# Mutating a minibinder against an allophanate hydrolase C-terminal domain

The starting design is a 66-residue minibinder that lays a helix and part of its β-sheet against the target, an allophanate hydrolase C-terminal domain-containing protein from Actinomycetes.

Target sequence: MTAPARPQGSVTVPLFLNGEGMRGGRVHPSIAHYTFLGEVRTAPRYRFYACEGGFPALWPVTEGGVSVPGELYALPLEAVRDEFMPVEPPELELAVIELADGSASLAVQLRPEVHAGGHGLLDISDRGGWRAYRAGRAQH

Starting design: MRRRRRRIVRLRTPNLTMTLVYEDGKAYLRSNDGTEIVLEVSEDEFEEMIEIFRELFGDFVRVEEE

This is the structural model for those sequences.
């Protein structure tokens, strides 16, 4: 055996993180070794919820959205499948979102049926993002 | 008359549709509202993307050509 037969990283995609996958978050180790592109924000087209279970969720809206801060990474699409999505809460699904600079990224967002059920969702859109929300709760 | 070949892959989950379009060496990952990621990829790389999305979204991935 001279080489593994498993190719890696043939297609690199952007991934926007807004919760426990960010640096310092509980699940950040799942993607910590991939390329960090910087701190970014969504376009002002989303509401932002704190979900029961301790994770946030984006929700796309046509009006009344805010710009949600987060972190942008570049990683192989295989890593999204194999390393990122398995540790994400089942309430979230993969989607394409718009960033403040007009570009787009993969991200997870709230499943429509979870949003429609309304249970365990706290609208935190005006709290300045997950890191700020968590810091504010610790002070109180 | 020349025709551009387009390949359209519809990613259907119970609650979300995301479309992959391949044209002229580019893949477009498009949401329902038209927001899209544009990637420069070969046809072989696009086929790999389709397979990865099949695994992410399960058996309800539909592949169509236009």
């Amino acid at each position: 055996m001279t080489a593994p037969a498993r190719p890696q990283g043939s297609v690199t995609v952007p991934l926007f993180l807004n919760g426990e996958g960010m640096r310092g978050g509980r699940v950040h180790p799942s993607i910590a070794h991939y390329t960090f592109l910087g701190e970014v924000r969504t376009a002002p087209r989303y509401r932002f919820y704190a979900c029961e279970g301790g994770f946030p969720a984006l929700w796309p809206v046509t009006e009344g959205g805010v710009s949600v801060p987060g972190e942008l990474y570049a990683l192989p699409l295989e890593a999204v499948r194999d390393e990122f999505m398995p540790v994400e809460p089942p309430e979230l699904e993969l989607a394409v979102i718009e960033l403040a600079d007009g570009s787009a990224s993969l991200a997870v967002q709230l499943r429509p049926e979870v949003h429609a059920g309304g249970h365990g969702l706290l609208d935190i859109s005006d709290r300045g993002g997950w890191r700020a929300y968590r810091a504010g709760r610790a002070q109180h | 008359m020349r025709r551009r070949r387009r390949r359209i892959v519809r990613l259907r989950t119970p609650n979300l549709t995301m479309t992959l379009v391949y044209e002229d060496g580019k893949a477009y990952l498009r949401s329902n509202d038209g927001t899209e990621i544009v990637l420069e990829v070969s046809e072989d790389e696009f086929e790999e993307m389709i397979e990865i999305f099949r695994e992410l979204f399960g058996d309800f991935v539909r592949v169509e050509e236009e």

On the binder's helix, Met49, Ile52, Phe53 and Leu56 cover a surface formed by target Val11, Leu77, Glu78, Arg81 and Met85. From the sheet, Ile37 sits in a mostly nonpolar patch around target Pro14, Val96 and Leu106. Binder Asp33 and Glu55 form salt bridges with target Arg45 and Arg81, respectively.

All structures and binding effects here are computed and would need confirming by experiment.

## Asn15→Val, Leu29→Tyr, Ile52→Asn

Given these mutations, the model expects greatly diminished binding. Binder Asn15 originally hydrogen-bonds to target Glu113, which a valine side chain cannot do, and Leu29 grazes target Val96 and Leu106. The candidate has no reliable placement, but putting polar asparagine against target Leu77 is plausibly costly.

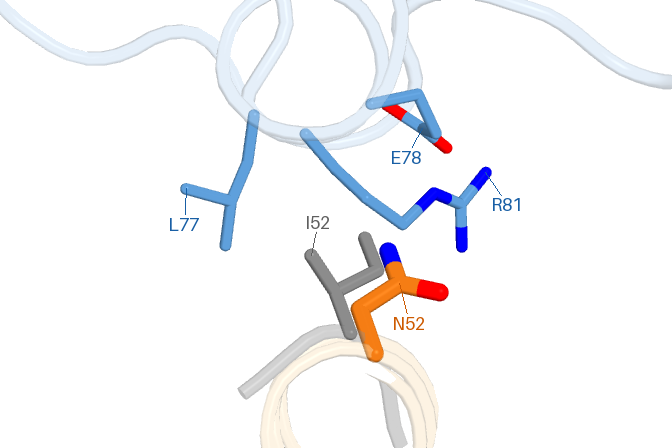
Ile52→Asn is overlaid on the earlier pose, with the old side chain gray, the new one orange, and target Leu77, Glu78 and Arg81 blue. In every panel, a dashed line is a polar contact in that particular model; the discussion ignores those that don't recur across predictions.

## Met18→Ala, Ile37→Val, Leu56→Glu

The interaction between the target and this variant is predicted to suffer badly. Ala18 gives up target Ala95 and Val96, Val37 no longer reaches target Val96 or Leu106, and Glu56 loses target Met85 while only brushing Arg81. Binder Leu29 and Leu39 gain some packing, apparently too little to replace the lost hydrophobic contact.

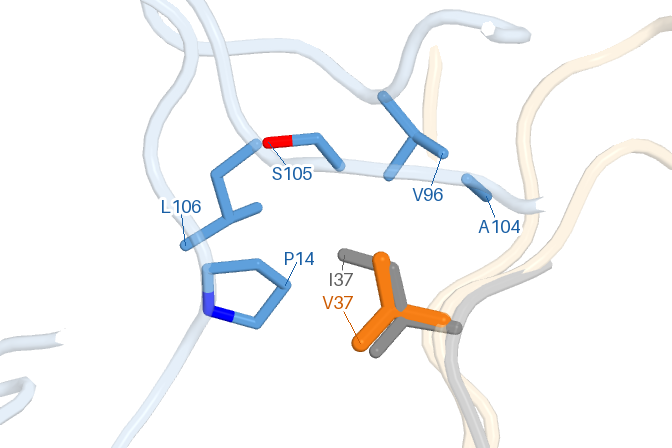
Ile37→Val is shown with target Pro14, Val96, Ala104, Ser105 and Leu106.

## Ile52→Lys, Glu55→Asp, Leu56→Val

Placed in the running best, these mutations shift predicted binding very unfavorably. All the original side chains rest on target Arg81. With no dependable pose, I can only infer that lysine brings a repelling charge while the shorter aspartate and valine struggle to reach.

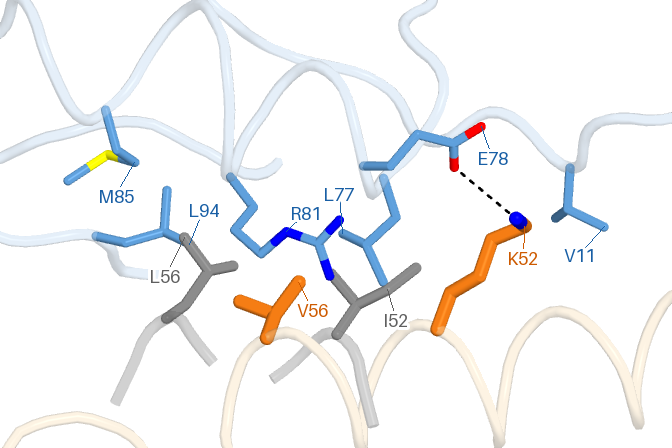
Ile52→Lys and Leu56→Val appear near target Leu77, Glu78, Arg81 and Met85.

## Asn15→Ser, Met18→Leu, Glu45→Gln

With this combination, the model expects improved binding, and all three mutations carry forward into the new running best. Ser15 hydrogen-bonds to target Glu93 in place of Glu113, still touching Pro112. Gln45 keeps target Val11 and adds a hydrogen bond to the Gly9 backbone.

Leu18 makes less contact than methionine and binder Leu16 eases off target Ala95, while binder Phe53 gains target Leu106. The new hydrogen bonds may outweigh the lost packing, though no mutation can take the credit alone.

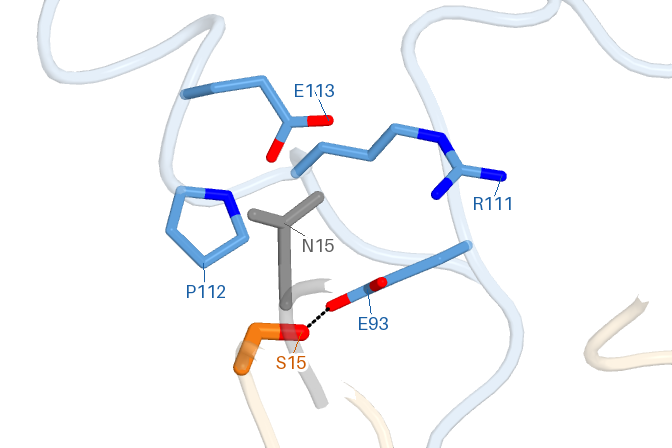
Asn15→Ser is shown with target Glu93, Arg111, Pro112 and Glu113.

## Leu18→Gln, Gln45→Gly, Met49→Gly

This variant's computed interaction with the target suffers severely, and no trustworthy pose emerges. Binder Leu18 only skims target Val96, but Gln45 and Met49 both cover target Val11. Glycines remove those side chains and, being so flexible, probably destabilize the helix too.

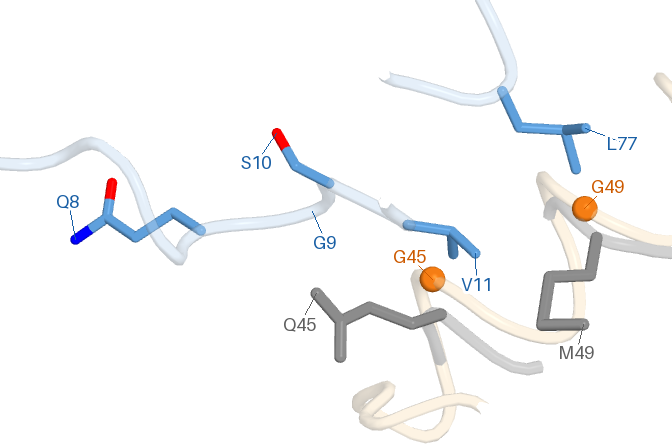
Gln45→Gly and Met49→Gly appear beside target Gly9, Val11 and Leu77.

## Leu16→Tyr, Ile37→Asn, Ile52→Gln

Introducing these mutations shifts predicted binding sharply downward and leaves the placement uncertain. Binder Leu16 is marginal, whereas Ile37 and Ile52 are well packed in the sheet and helix interfaces. Amides there would likely shed water without finding good hydrogen-bond partners.

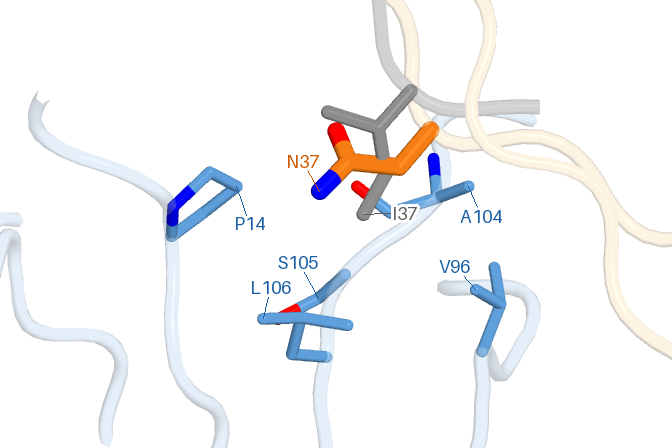
Ile37→Asn is shown among target Pro14, Val96, Ala104 and Leu106.

## Glu36→Asp, Met49→Ser, Leu56→Pro

Given this set, the model expects much weaker binding and cannot settle on a pose. Binder Glu36 hardly meets target Ala104. The likelier problems are serine, too short to span target Val11 and Leu77, and proline, which may distort the helix where leucine contacts target Arg81, Met85 and Leu94.

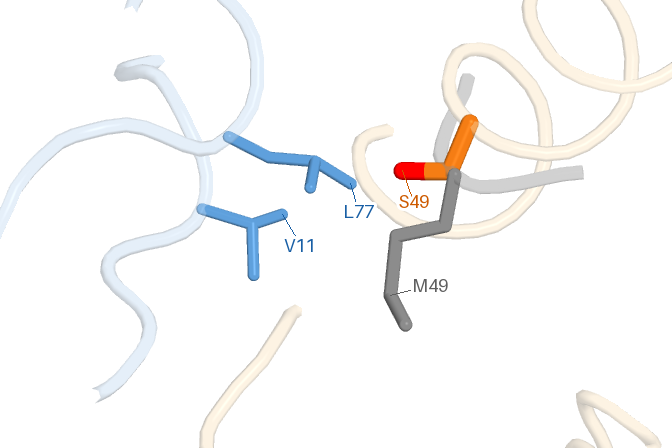
Met49→Ser is overlaid on the earlier pose beside target Val11 and Leu77.

## Ser15→Trp, Leu29→Met, Leu39→Trp

The target's interaction with this candidate is predicted to suffer greatly. Trp15 trades the hydrogen bond to target Glu93 for packing against Pro60 and Gln109. Trp39 turns a glancing contact into packing with target Val11 and Val13, plus a bond to the Thr12 backbone. Met29 makes no lasting contact, and binder Phe53 loses target Leu106. These mixed changes don't explain so large a drop.

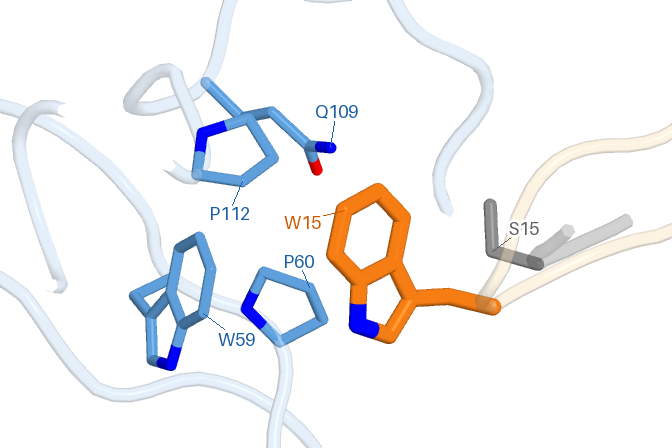
Ser15→Trp appears with target Trp59, Pro60, Gln109 and Pro112, the old binder overlaid on the new pose.

## Glu36→Ile, Gln45→Tyr, Glu48→Tyr

In the running best, these mutations move modelled binding far downward. Tyr45 reaches target Pro7 but lacks glutamine's bond to Gly9. Tyr48 removes a negative charge near target Glu78 and hydrogen-bonds to Arg6, while Ile36 stays peripheral. Binder Met49 loses target Val11, so the tyrosines may gain their contacts at the expense of existing packing.

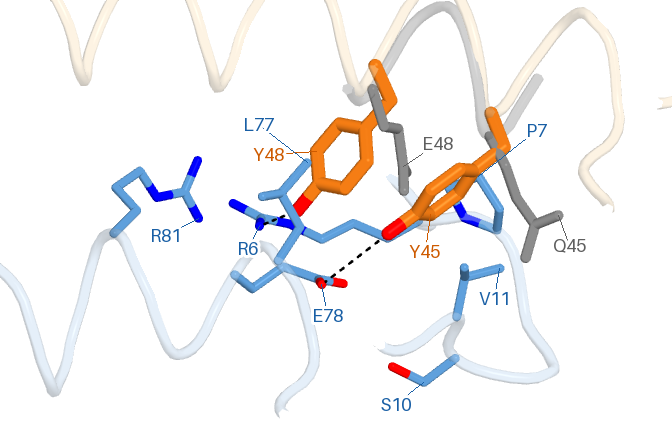
Gln45→Tyr and Glu48→Tyr are shown with target Arg6, Pro7, Val11 and Glu78.

## Leu16→Gln, Phe53→Arg, Leu56→Tyr

With these mutations, expected binding is greatly diminished, and the placement is unreliable. Binder Leu16 has little contact to lose, but Phe53 lies against target Leu77, Leu94 and Leu106. Burying a charge among leucines is probably expensive, and Tyr56 may add crowding.

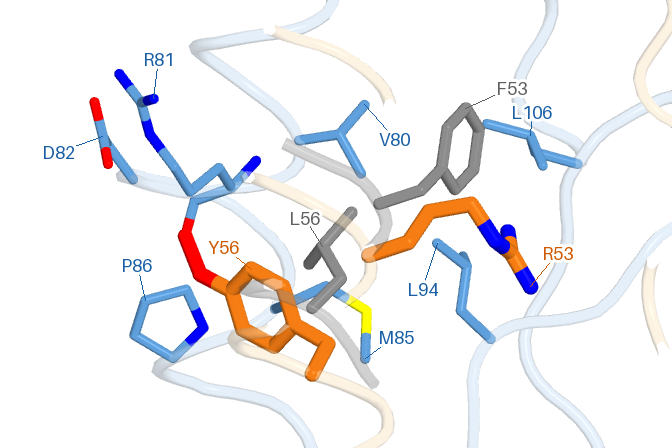
Phe53→Arg and Leu56→Tyr appear near target Arg81, Met85, Leu94 and Leu106.

## Ser15→Lys, Leu29→Tyr, Met49→Trp

The predicted interaction between this variant and the target suffers heavily, with no convincing pose. Every replacement is larger. Lysine may not reproduce serine's short bond to target Glu93, and the rings may fit poorly near target Val96 and between Val11 and Leu77.

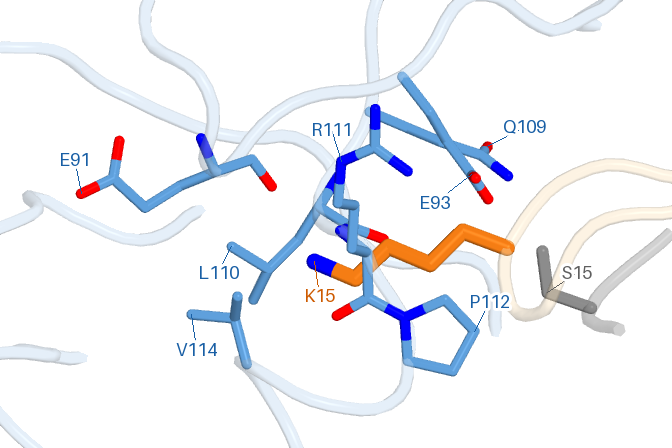
Ser15→Lys is overlaid on the earlier pose near target Glu91, Glu93, Arg111 and Pro112.

## Glu36→Ile, Leu39→Tyr, Met49→Asn

Added to the running best, this set shifts computed binding very unfavorably. Ile36 remains marginal, Tyr39 presses closer than leucine to target Val11 and Thr12, and Asn49 keeps methionine's nonpolar neighbors, which probably suit an amide poorly. Elsewhere, binder Asp33 loses its salt bridge, and Thr35 and Ile37 let go of target Glu98 and Val96, suggesting that the sheet sits differently.

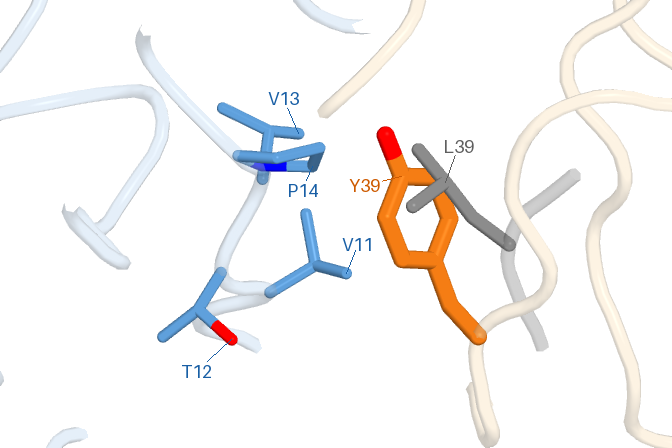
Leu39→Tyr is shown along target Val11, Thr12, Val13 and Pro14.

## Leu16→Arg, Phe53→Ile, Leu56→Ile

Given these mutations, the model expects improved binding, and all three join the running best. Where leucine only grazes the surface, Arg16 forms a salt bridge with target Glu93 and a hydrogen bond to Gln109. Ile56 keeps target Arg81, Met85 and Leu94 and adds Val80.

The smaller Ile53 retains only target Leu77, and binder Thr35 loses target Ala104. Charge pairing and repacking of the helix could both contribute, but their shares can't be separated.

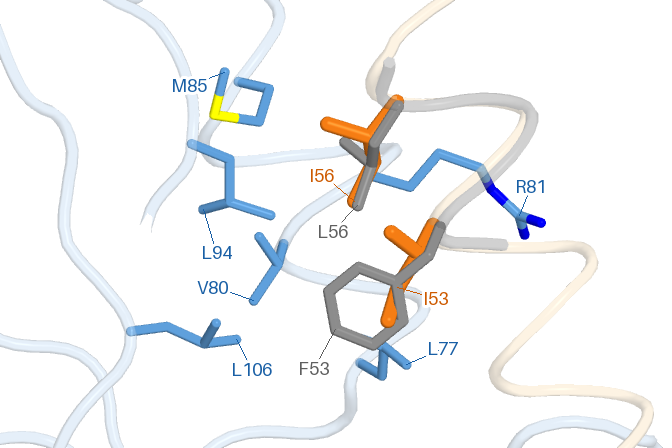
Phe53→Ile and Leu56→Ile appear with target Leu77, Val80, Arg81, Met85 and Leu94.

## Glu48→Ser, Met49→Phe, Ile56→Phe

This candidate's interaction with the target is predicted to suffer badly. Ser48 loses target Gly9, Phe49 keeps methionine's partners, and Phe56 loses target Val80. Binder Arg16 also drops its bond to target Gln109. Since both rings are hydrophobic, shape may matter as much as greasiness here.

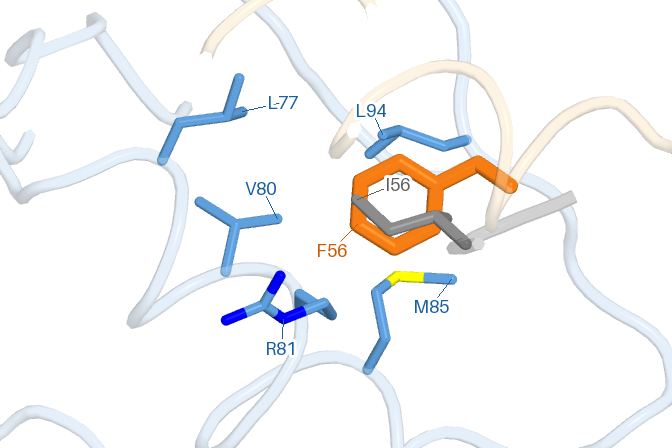
Ile56→Phe is shown with target Val80, Arg81, Met85 and Leu94.

## Thr35→Ile, Ser42→Thr, Phe57→Met

Placed in the running best, these mutations leave predicted binding about where it is, and they aren't kept. Ile35 gives up target Val96 and the hydrogen bond to Arg45 but gains Ala104. Met57 loses target Leu94, position 42 stays off the interface, and binder Arg16 loses target Gln109. New packing, including binder Leu29 against target Val96, may compensate.

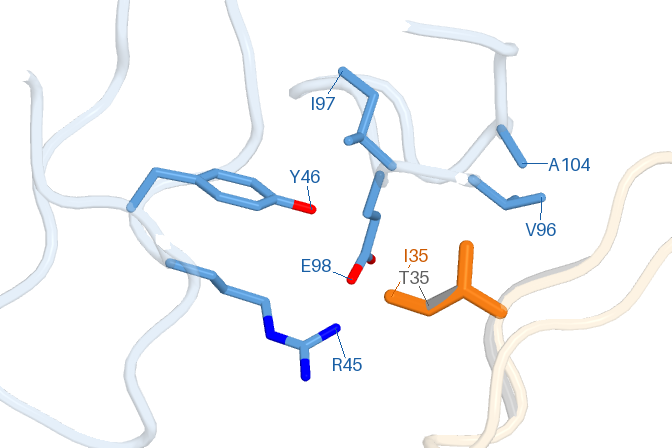
Thr35→Ile appears beside target Arg45, Val96, Glu98 and Ala104.

## Ser31→Ala, Thr35→Ile, Glu64→Asn

With this set, the model expects essentially unaltered binding, so the running best stands. Ile35 makes the same trade as before, Ala31 skims target Val96 as serine does, and position 64 remains out of contact. Threonine's hydrogen bond therefore looks replaceable.

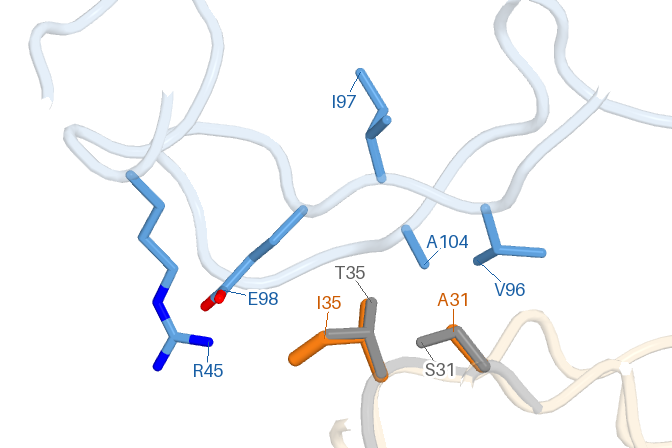
Ser31→Ala and Thr35→Ile are shown near target Arg45, Val96, Glu98 and Ala104.

## What this target wants from a binder

The best design overall carries Asn15→Ser, Leu16→Arg, Met18→Leu, Glu45→Gln, Phe53→Ile and Leu56→Ile. It is predicted to bind far better than the start, with a confidently modelled interface.

Final design: MRRRRRRIVRLRTPSRTLTLVYEDGKAYLRSNDGTEIVLEVSEDQFEEMIEIIREIFGDFVRVEEE

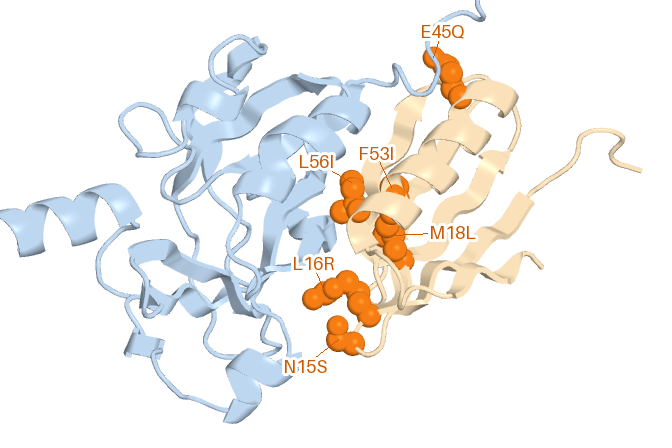
The final complex shows the target in pale blue and the binder in pale orange, with mutated side chains as orange spheres.

The predictions favor an aliphatic core. Binder Ile37 fills the patch around target Pro14, Val96 and Leu106, while binder Met49, Ile52, Ile53 and Ile56 cover the surface running from target Val11 across Leu77 to Met85 and Leu94. Around that core they favor matched polar groups: binder Ser15 and Arg16 at target Glu93, and binder Asp33 and Glu55 opposite target Arg45 and Arg81. Binder position 35 accepts threonine or isoleucine.

The predictions disfavor candidates that shrink Ile37, put polar or charged residues in the core, bring glycine or proline into the helix, or place aromatic rings at binder positions 39, 49 or 56. Because the mutations always come in groups, treat each preference as an inference.